# Fitting a helical minibinder to a cupin surface

The surface this binder covers on its target, a cupin type-2 domain-containing protein, is made mostly of loops. It offers aromatic rings to lean against, backbone groups available for hydrogen bonds, and a scattering of acidic and basic side chains.

Target sequence: MILVETIPMATNLSKQNIYEKASQFSAHWTPKIIGELNGQHVKLAKLFGEFGWHSHQDEDELFLVLKGQVIIQLRNNQNGDIVLNEGDMFIIPRGVEHNPKADNGECTVLLFEPASTINTGDQRNDKTKLELERI

Starting binder, 63 residues: QSSAELMAKVIFYLAMARAGGPDADEYFRLYQEYLEKYNEEVEKQDRANRQQAQQQSQGRRRQ

Here is the predicted structure of the unmutated complex.
Amino acid sequence: MILVETIPMATNLSKQNIYEKASQFSAHWTPKIIGELNGQHVKLAKLFGEFGWHSHQDEDELFLVLKGQVIIQLRNNQNGDIVLNEGDMFIIPRGVEHNPKADNGECTVLLFEPASTINTGDQRNDKTKLELERI
Amino acid sequence: QSSAELMAKVIFYLAMARAGGPDADEYFRLYQEYLEKYNEEVEKQDRANRQQAQQQSQGRRRQ
Repeated sequence: MILVETIPMATNLSKQNIYEKASQFSAHWTPKIIGELNGQHVKLAKLFGEFGWHSHQDEDELFLVLKGQVIIQLRNNQNGDIVLNEGDMFIIPRGVEHNPKADNGECTVLLFEPASTINTGDQRNDKTKLELERI
Repeated sequence: QSSAELMAKVIFYLAMARAGGPDADEYFRLYQEYLEKYNEEVEKQDRANRQQAQQQSQGRRRQ
């Protein structure tokens, strides 16, 4: 088998510092793509206040807290909200309605999810971001 | 409006929404509106800053 052309998205051979990348943007609830692998995006986001209830029918979503705290409300969760502090990780399963909140100041998170993921999930409104900036 | 003025409104409307009075839903909508205005304003500056930094790191090839 002969490859006619290189695969562009597999060619970044430089390390990245995620805190340096986080310092490059200030917008909240506006994820930035910092990497791509196996059909999934690695994103950084800054969270402040409250996003709103939504779900992702076809995508699981990983949250990893880099700085601060996020509280993830889950619809009908008998065990209450999920509180994530620095270093905590949680995977929101597809189909689960959730509402992330940053009640104690700004929270910086790394997100890991399929490239198909739309931020408002099952909702389409003025908050929907169909294209994300790559940084 | 400056990004600082916009963020002050974001903080104020979120606090009012969370206080739970009869207008909480309207304050939440105002919070979201001003958050989008804040995001638009800071994204312009952040993109300009990244573009400037990228140009400086690439340097000029003049002697």

The binder's first helix lies by target Phe48, Gly49, Glu50 and Asp103. Its second runs from target Glu50 along the stretch from Trp29 back to Gln24, reaching target Glu133 and Ile135.

All structures and binding outcomes here are computational estimates, and none has been measured. Each candidate is made from and compared with the parent sequence, the best design so far. Mutations always refer to the binder.

## 1. Asp46Phe

Problem: What does Asp46Phe, in the second helix, do to predicted binding?

Solution: It scores below the parent sequence and is dropped. Binder Asp46 hydrogen-bonds to both the backbone and side chain of target Ser26. Phenylalanine rests against target Gln24 and Phe25 but can make neither bond, which probably explains the decline. Binder Arg47 also loses its salt bridge to target Glu133.

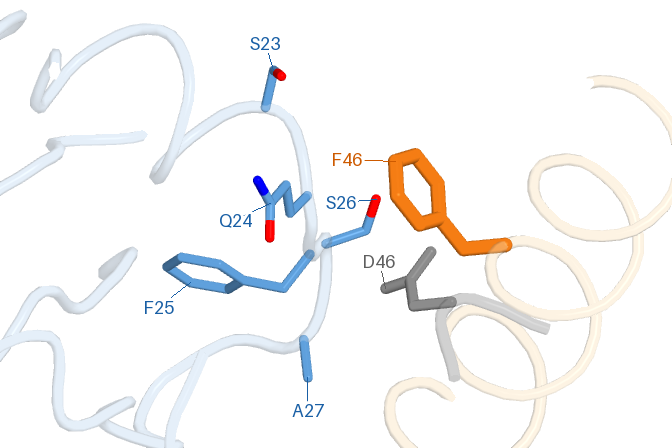
Asp46Phe is shown with the old side chain gray, the new one orange, and target residues, including Gln24, Phe25 and Ser26, blue. Throughout, dashed lines are the polar contacts of just the one model drawn; the description keeps to bonds found in a majority of the models.

## 2. Met7Phe/Ile11Ser

Problem: How does Met7Phe/Ile11Ser, in the first helix, fare?

Solution: It comes out far ahead in the prediction and becomes the parent sequence. Both original residues touched target Phe48. Binder Phe7 now reaches target His28 as well, while Ser11 only grazes that Phe48. Binder Tyr31 gains a hydrogen bond to target Trp29. A ring meeting two aromatic partners plausibly helps, but the mutations' contributions cannot be separated.

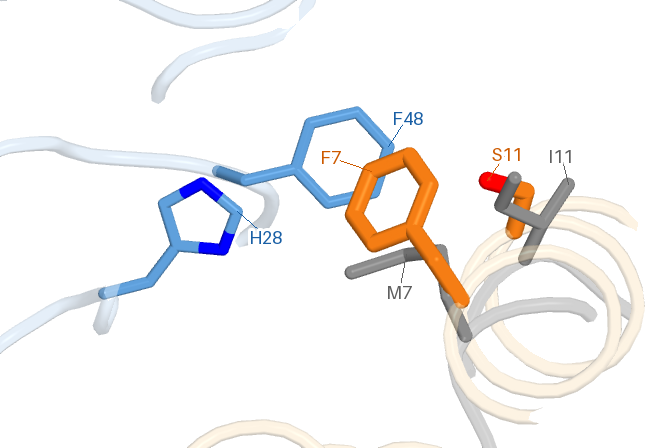
Met7Phe/Ile11Ser appears beside target His28 and Phe48.

## 3. Leu35Arg/Asn39Asp

Problem: What happens when Leu35Arg/Asn39Asp adds two charges to the second helix?

Solution: Predicted binding is greatly reduced, and the parent stays. Binder Leu35 lay against target His28, whose backbone hydrogen-bonded to binder Asn39. The candidate cannot be placed reliably, so its contacts are unknown. Charges may be costly to bury against this loop.

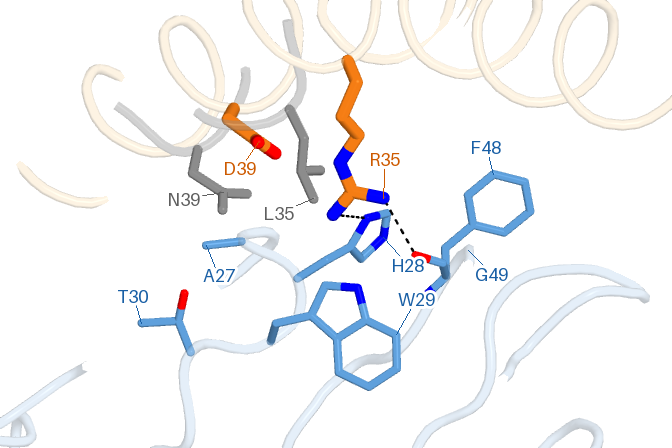
Leu35Arg/Asn39Asp is drawn with target Ala27, His28, Trp29 and Phe48.

## 4. Arg18Leu

Problem: How does Arg18Leu, in the first helix, compare?

Solution: It scores far below the parent and is set aside. Leucine still touches target Asp103 but cannot form arginine's salt bridge, suggesting that this carboxylate needs a polar partner. The hydrogen bond between binder Tyr31 and target Trp29 also disappears.

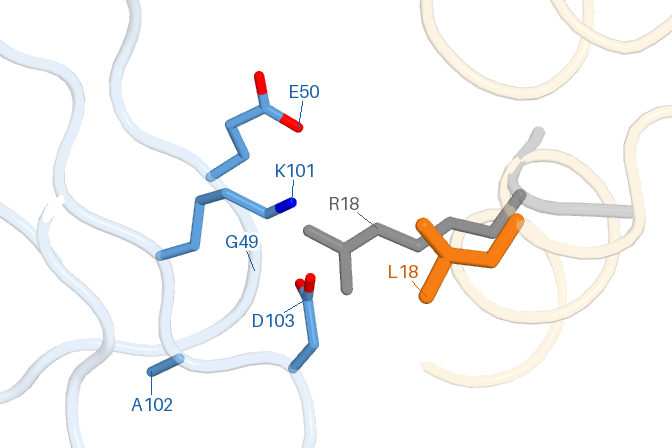
Arg18Leu is shown near target Glu50, Lys101 and Asp103.

## 5. Leu14Gln/Arg18His

Problem: What follows from Leu14Gln/Arg18His, on neighboring turns of the first helix?

Solution: Predicted binding is essentially unchanged, so the parent stays. Binder His18 touches target Asp103 without a salt bridge. Binder Gln14 keeps leucine's contacts with target Phe48 and Gly49 and adds a hydrogen bond to target Asp103, which may offset the missing charge pair.

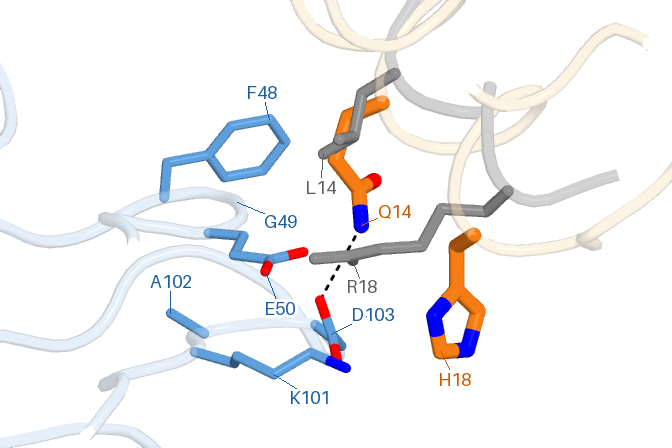
Leu14Gln/Arg18His appears with target Phe48, Gly49 and Asp103.

## 6. Asp46Glu

Problem: Asp46Glu lengthens a side chain by one carbon. What is the effect?

Solution: The predicted effect is negative, and aspartate is retained. Glutamate keeps the bond to the backbone of target Ser26 but loses the one to its hydroxyl, along with contact with target Gln24. Since the charge is the same, reach and geometry seem to matter here.

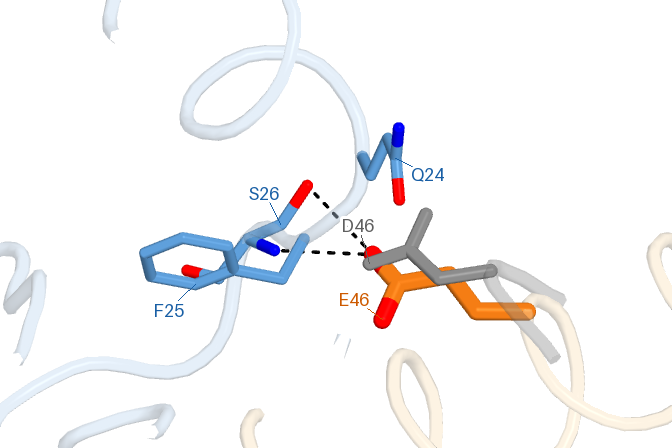
Asp46Glu is drawn beside target Gln24, Phe25 and Ser26.

## 7. Phe28Leu

Problem: Where does Phe28Leu, in the second helix, rank?

Solution: It scores about level with the parent and is not adopted. The binder's ring rested on target Glu50, which leucine hardly reaches. That contact apparently contributes little.

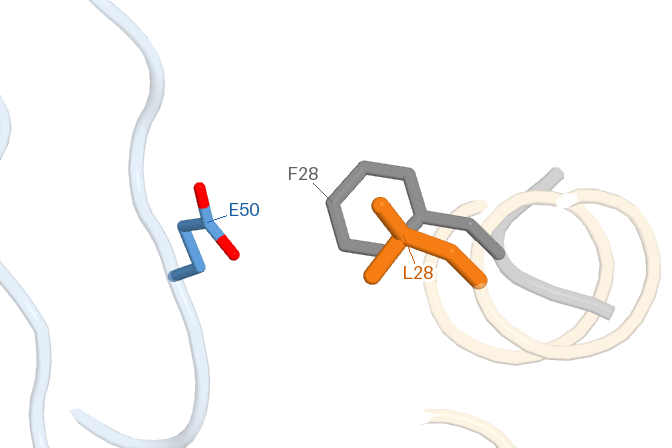
Phe28Leu is shown with target Glu50.

## 8. Arg18Tyr/Asp46Ser

Problem: What does Arg18Tyr/Asp46Ser, with one mutation in each helix, do?

Solution: It comes out far behind in the prediction and is discarded. The original residues provided the salt bridge to target Asp103 and the hydrogen bonds to target Ser26. No trustworthy bound arrangement emerges for the candidate, perhaps because both ends of the interface are disturbed together.

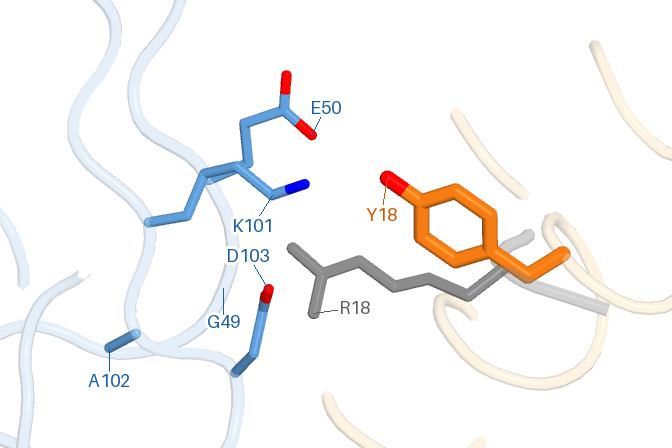
Arg18Tyr is shown near target Glu50 and Asp103, with the candidate laid onto the parent's pose.

## 9. Arg50Ser

Problem: How does Arg50Ser, late in the second helix, affect the design?

Solution: Predicted binding is sharply reduced, so arginine stays. It hydrogen-bonds to the backbone of target Gln24, lies against target Ile135 and pairs with target Glu133. Serine, presumably too short, holds none of these. Binder Asp46 and Arg47 lose contacts too, suggesting that the arginine steadies its neighbors.

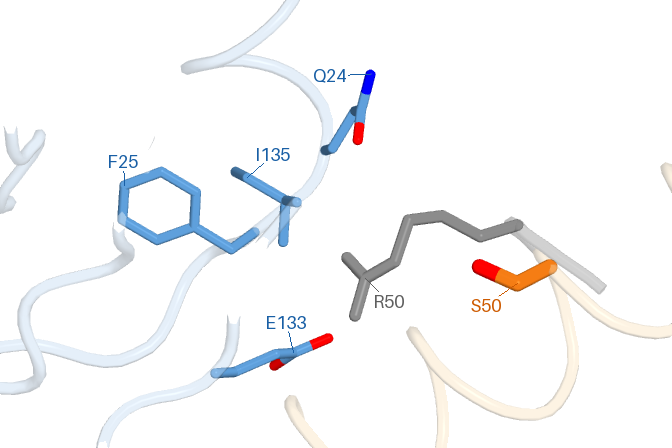
Arg50Ser appears with target Gln24, Phe25, Glu133 and Ile135.

## 10. Phe28Arg

Problem: What happens when Phe28Arg trades a ring for a positive charge?

Solution: The predicted effect is roughly neutral, and the parent stays. The new arginine forms a salt bridge with target Glu50, and binder Gln32 gains a hydrogen bond to target Lys127. These contacts do not explain the tie, though polar pairs often only repay the cost of shedding water.

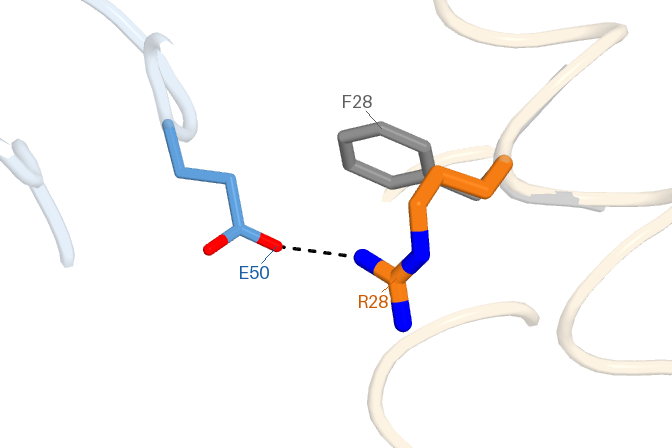
Phe28Arg is drawn next to target Glu50.

## 11. Phe7Leu/Tyr31Thr

Problem: Phe7Leu/Tyr31Thr replaces an aromatic residue in each helix. How does it score?

Solution: It scores far below the parent and is dropped. Binder Leu7 keeps contact with target Phe48 but not His28. Binder Tyr31 hydrogen-bonded to target Trp29 and the backbone of target Phe48 and Glu50, whereas threonine makes no lasting contact. Binder Leu14 and Phe28 also come away from that loop. The tyrosine's lost network is a likely cause, although this pair does not isolate it.

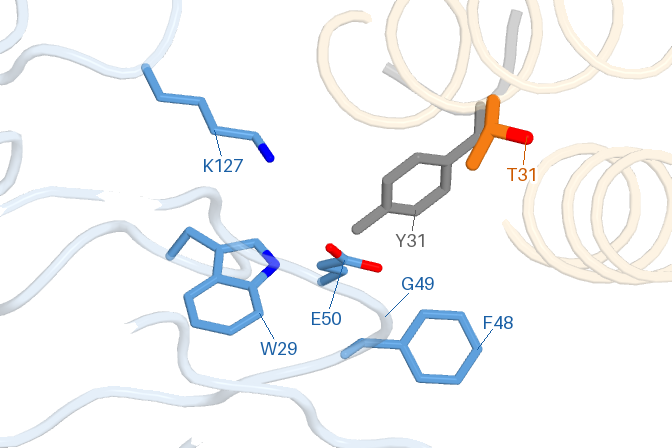
Tyr31Thr is shown among target Trp29, Phe48, Gly49 and Glu50.

## 12. Asn39Ile/Asp46Leu

Problem: What results when Asn39Ile/Asp46Leu makes the second helix more hydrophobic?

Solution: The predicted effect is strongly negative, and the parent stays. The original side chains hydrogen-bonded to the target backbone at His28 and Ser26, which hydrocarbon side chains cannot do. This may explain the result, but the candidate's placement is too uncertain to assign contacts.

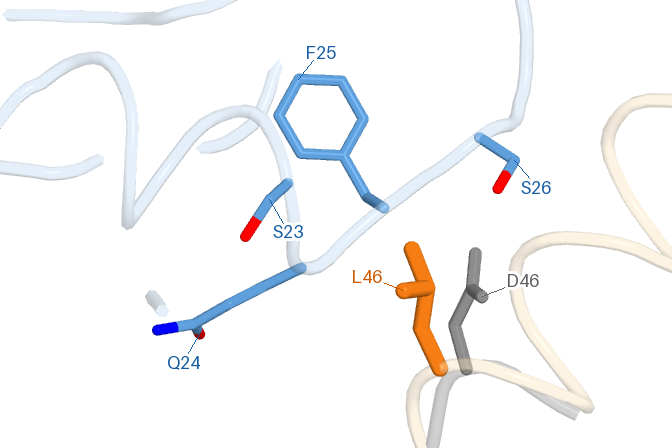
Asp46Leu appears by target Gln24, Phe25 and Ser26, with the candidate superimposed on the parent's pose.

## 13. Leu14Tyr

Problem: What does Leu14Tyr, in the first helix, do to predicted binding?

Solution: Predicted binding is improved, and this becomes the parent sequence. Tyrosine keeps leucine's contacts with target Phe48 and Gly49, extends to target Glu50 and Asp103, and hydrogen-bonds to the latter. Binder Arg18 gains a bond to that aspartate's backbone. A broad ring with a polar tip seems well suited to spanning the two loops.

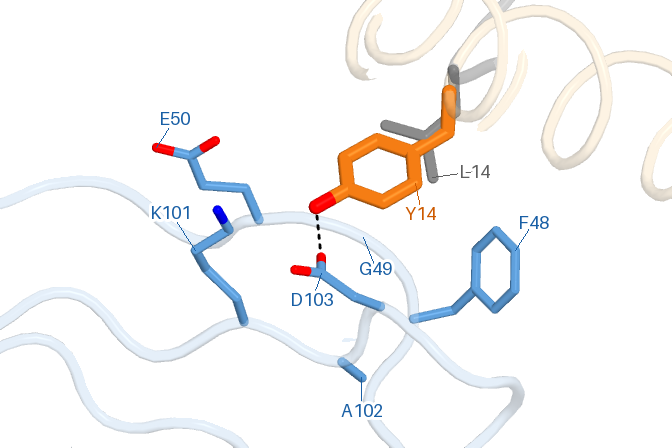
Leu14Tyr is drawn with target Phe48, Gly49, Glu50 and Asp103.

## 14. Glu43Val/Arg50Asn

Problem: How does Glu43Val/Arg50Asn, removing opposite charges from the second helix, fare?

Solution: It comes out behind in the prediction and is not kept. Binder Glu43 paired with target Lys32 while sitting near the like-charged target Glu133. Valine merely brushes target Ala27, and asparagine retains none of arginine's contacts. The lost interactions probably outweigh any relief from repulsion.

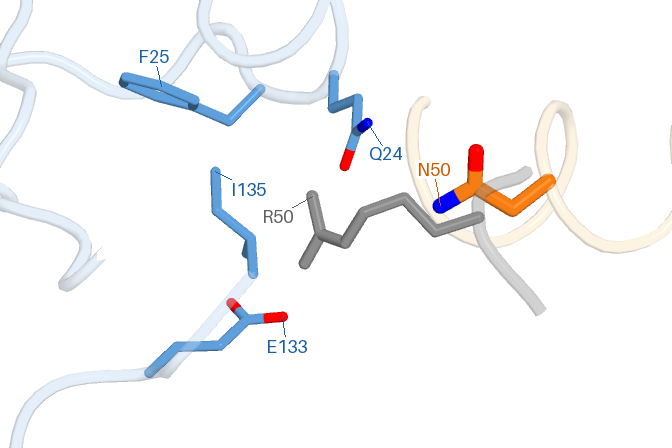
Arg50Asn is shown with target Gln24, Glu133 and Ile135.

## 15. Val42Gln/Arg50Tyr

Problem: What is the effect of Val42Gln/Arg50Tyr, also in the second helix?

Solution: Predicted binding is greatly reduced, and the parent stays. Glutamine keeps valine's contacts with target Ser26 and Ala27 and adds a hydrogen bond to that serine, while binder Asp46 loses one to it. Tyrosine finds no stable partner, suggesting that bulk cannot replace arginine's charge and flexible reach.

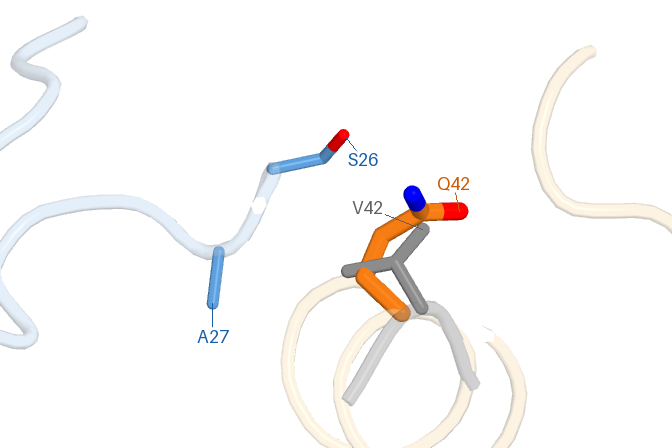
Val42Gln appears beside target Ser26 and Ala27.

## 16. Phe7Leu

Problem: How does Phe7Leu score on its own?

Solution: It scores about even with the parent, which is retained. Leucine loses contact with target Phe48 and only skims target His28, while binder Tyr38 gains a bond to the backbone of target Ser26. The ring thus seems dispensable here. This points to Tyr31Thr as the main liability in candidate 11, although that parent lacked binder Tyr14.

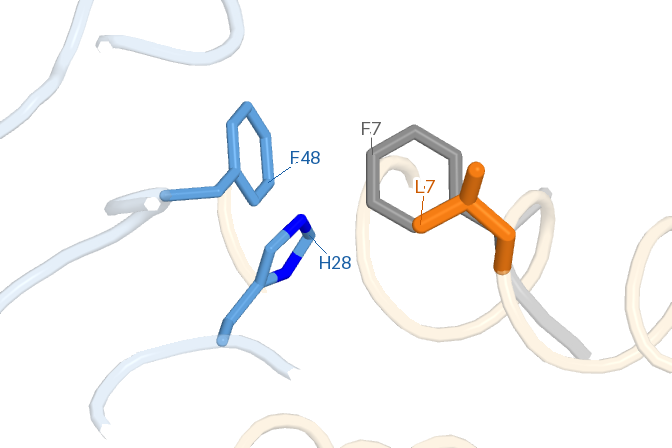
Phe7Leu is drawn with target His28 and Phe48.

## What this target wants from a binder

The best design is candidate 13, which carries Met7Phe/Ile11Ser/Leu14Tyr. It comes out far ahead of the start in the prediction, with a confidently modelled interface.

Final sequence: QSSAELFAKVSFYYAMARAGGPDADEYFRLYQEYLEKYNEEVEKQDRANRQQAQQQSQGRRRQ

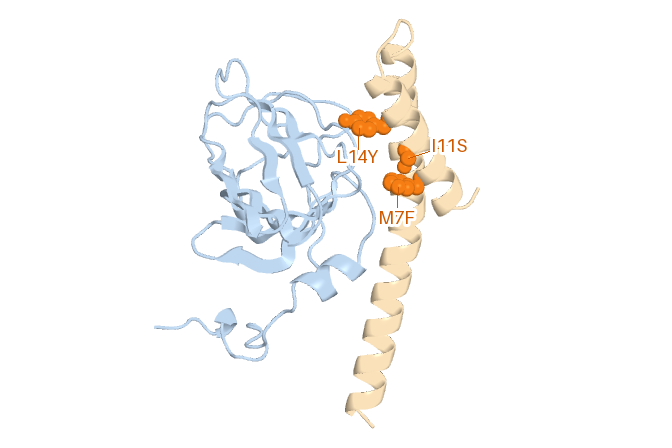
The whole final complex is shown with the target pale blue, the binder pale orange, and side chains that differ from the start as orange spheres.

On the first helix, the predictions favor polar partners for target Asp103: tyrosine at binder position 14, which also covers target Phe48, and arginine at 18. Phenylalanine at 7 with serine at 11 is favored as a pair, though leucine serves about as well at 7 in the final background.

On the second helix, they favor aspartate at 46 for its hydrogen bonds to target Ser26, and arginine at 50 to link target Gln24, Glu133 and Ile135. Binder Tyr31, Leu35 and Asn39 also appear worth keeping, on evidence from paired mutations. Position 28 accepts phenylalanine, leucine or arginine.

The predictions argue against replacing the polar anchors with hydrophobic side chains, lengthening binder Asp46, shortening binder Arg50, or charging positions 35 and 39 together. Overall, they favor side chains with the reach to hydrogen-bond to the target's loop backbone and to pair with target Asp103 and Glu133 at either end of the site.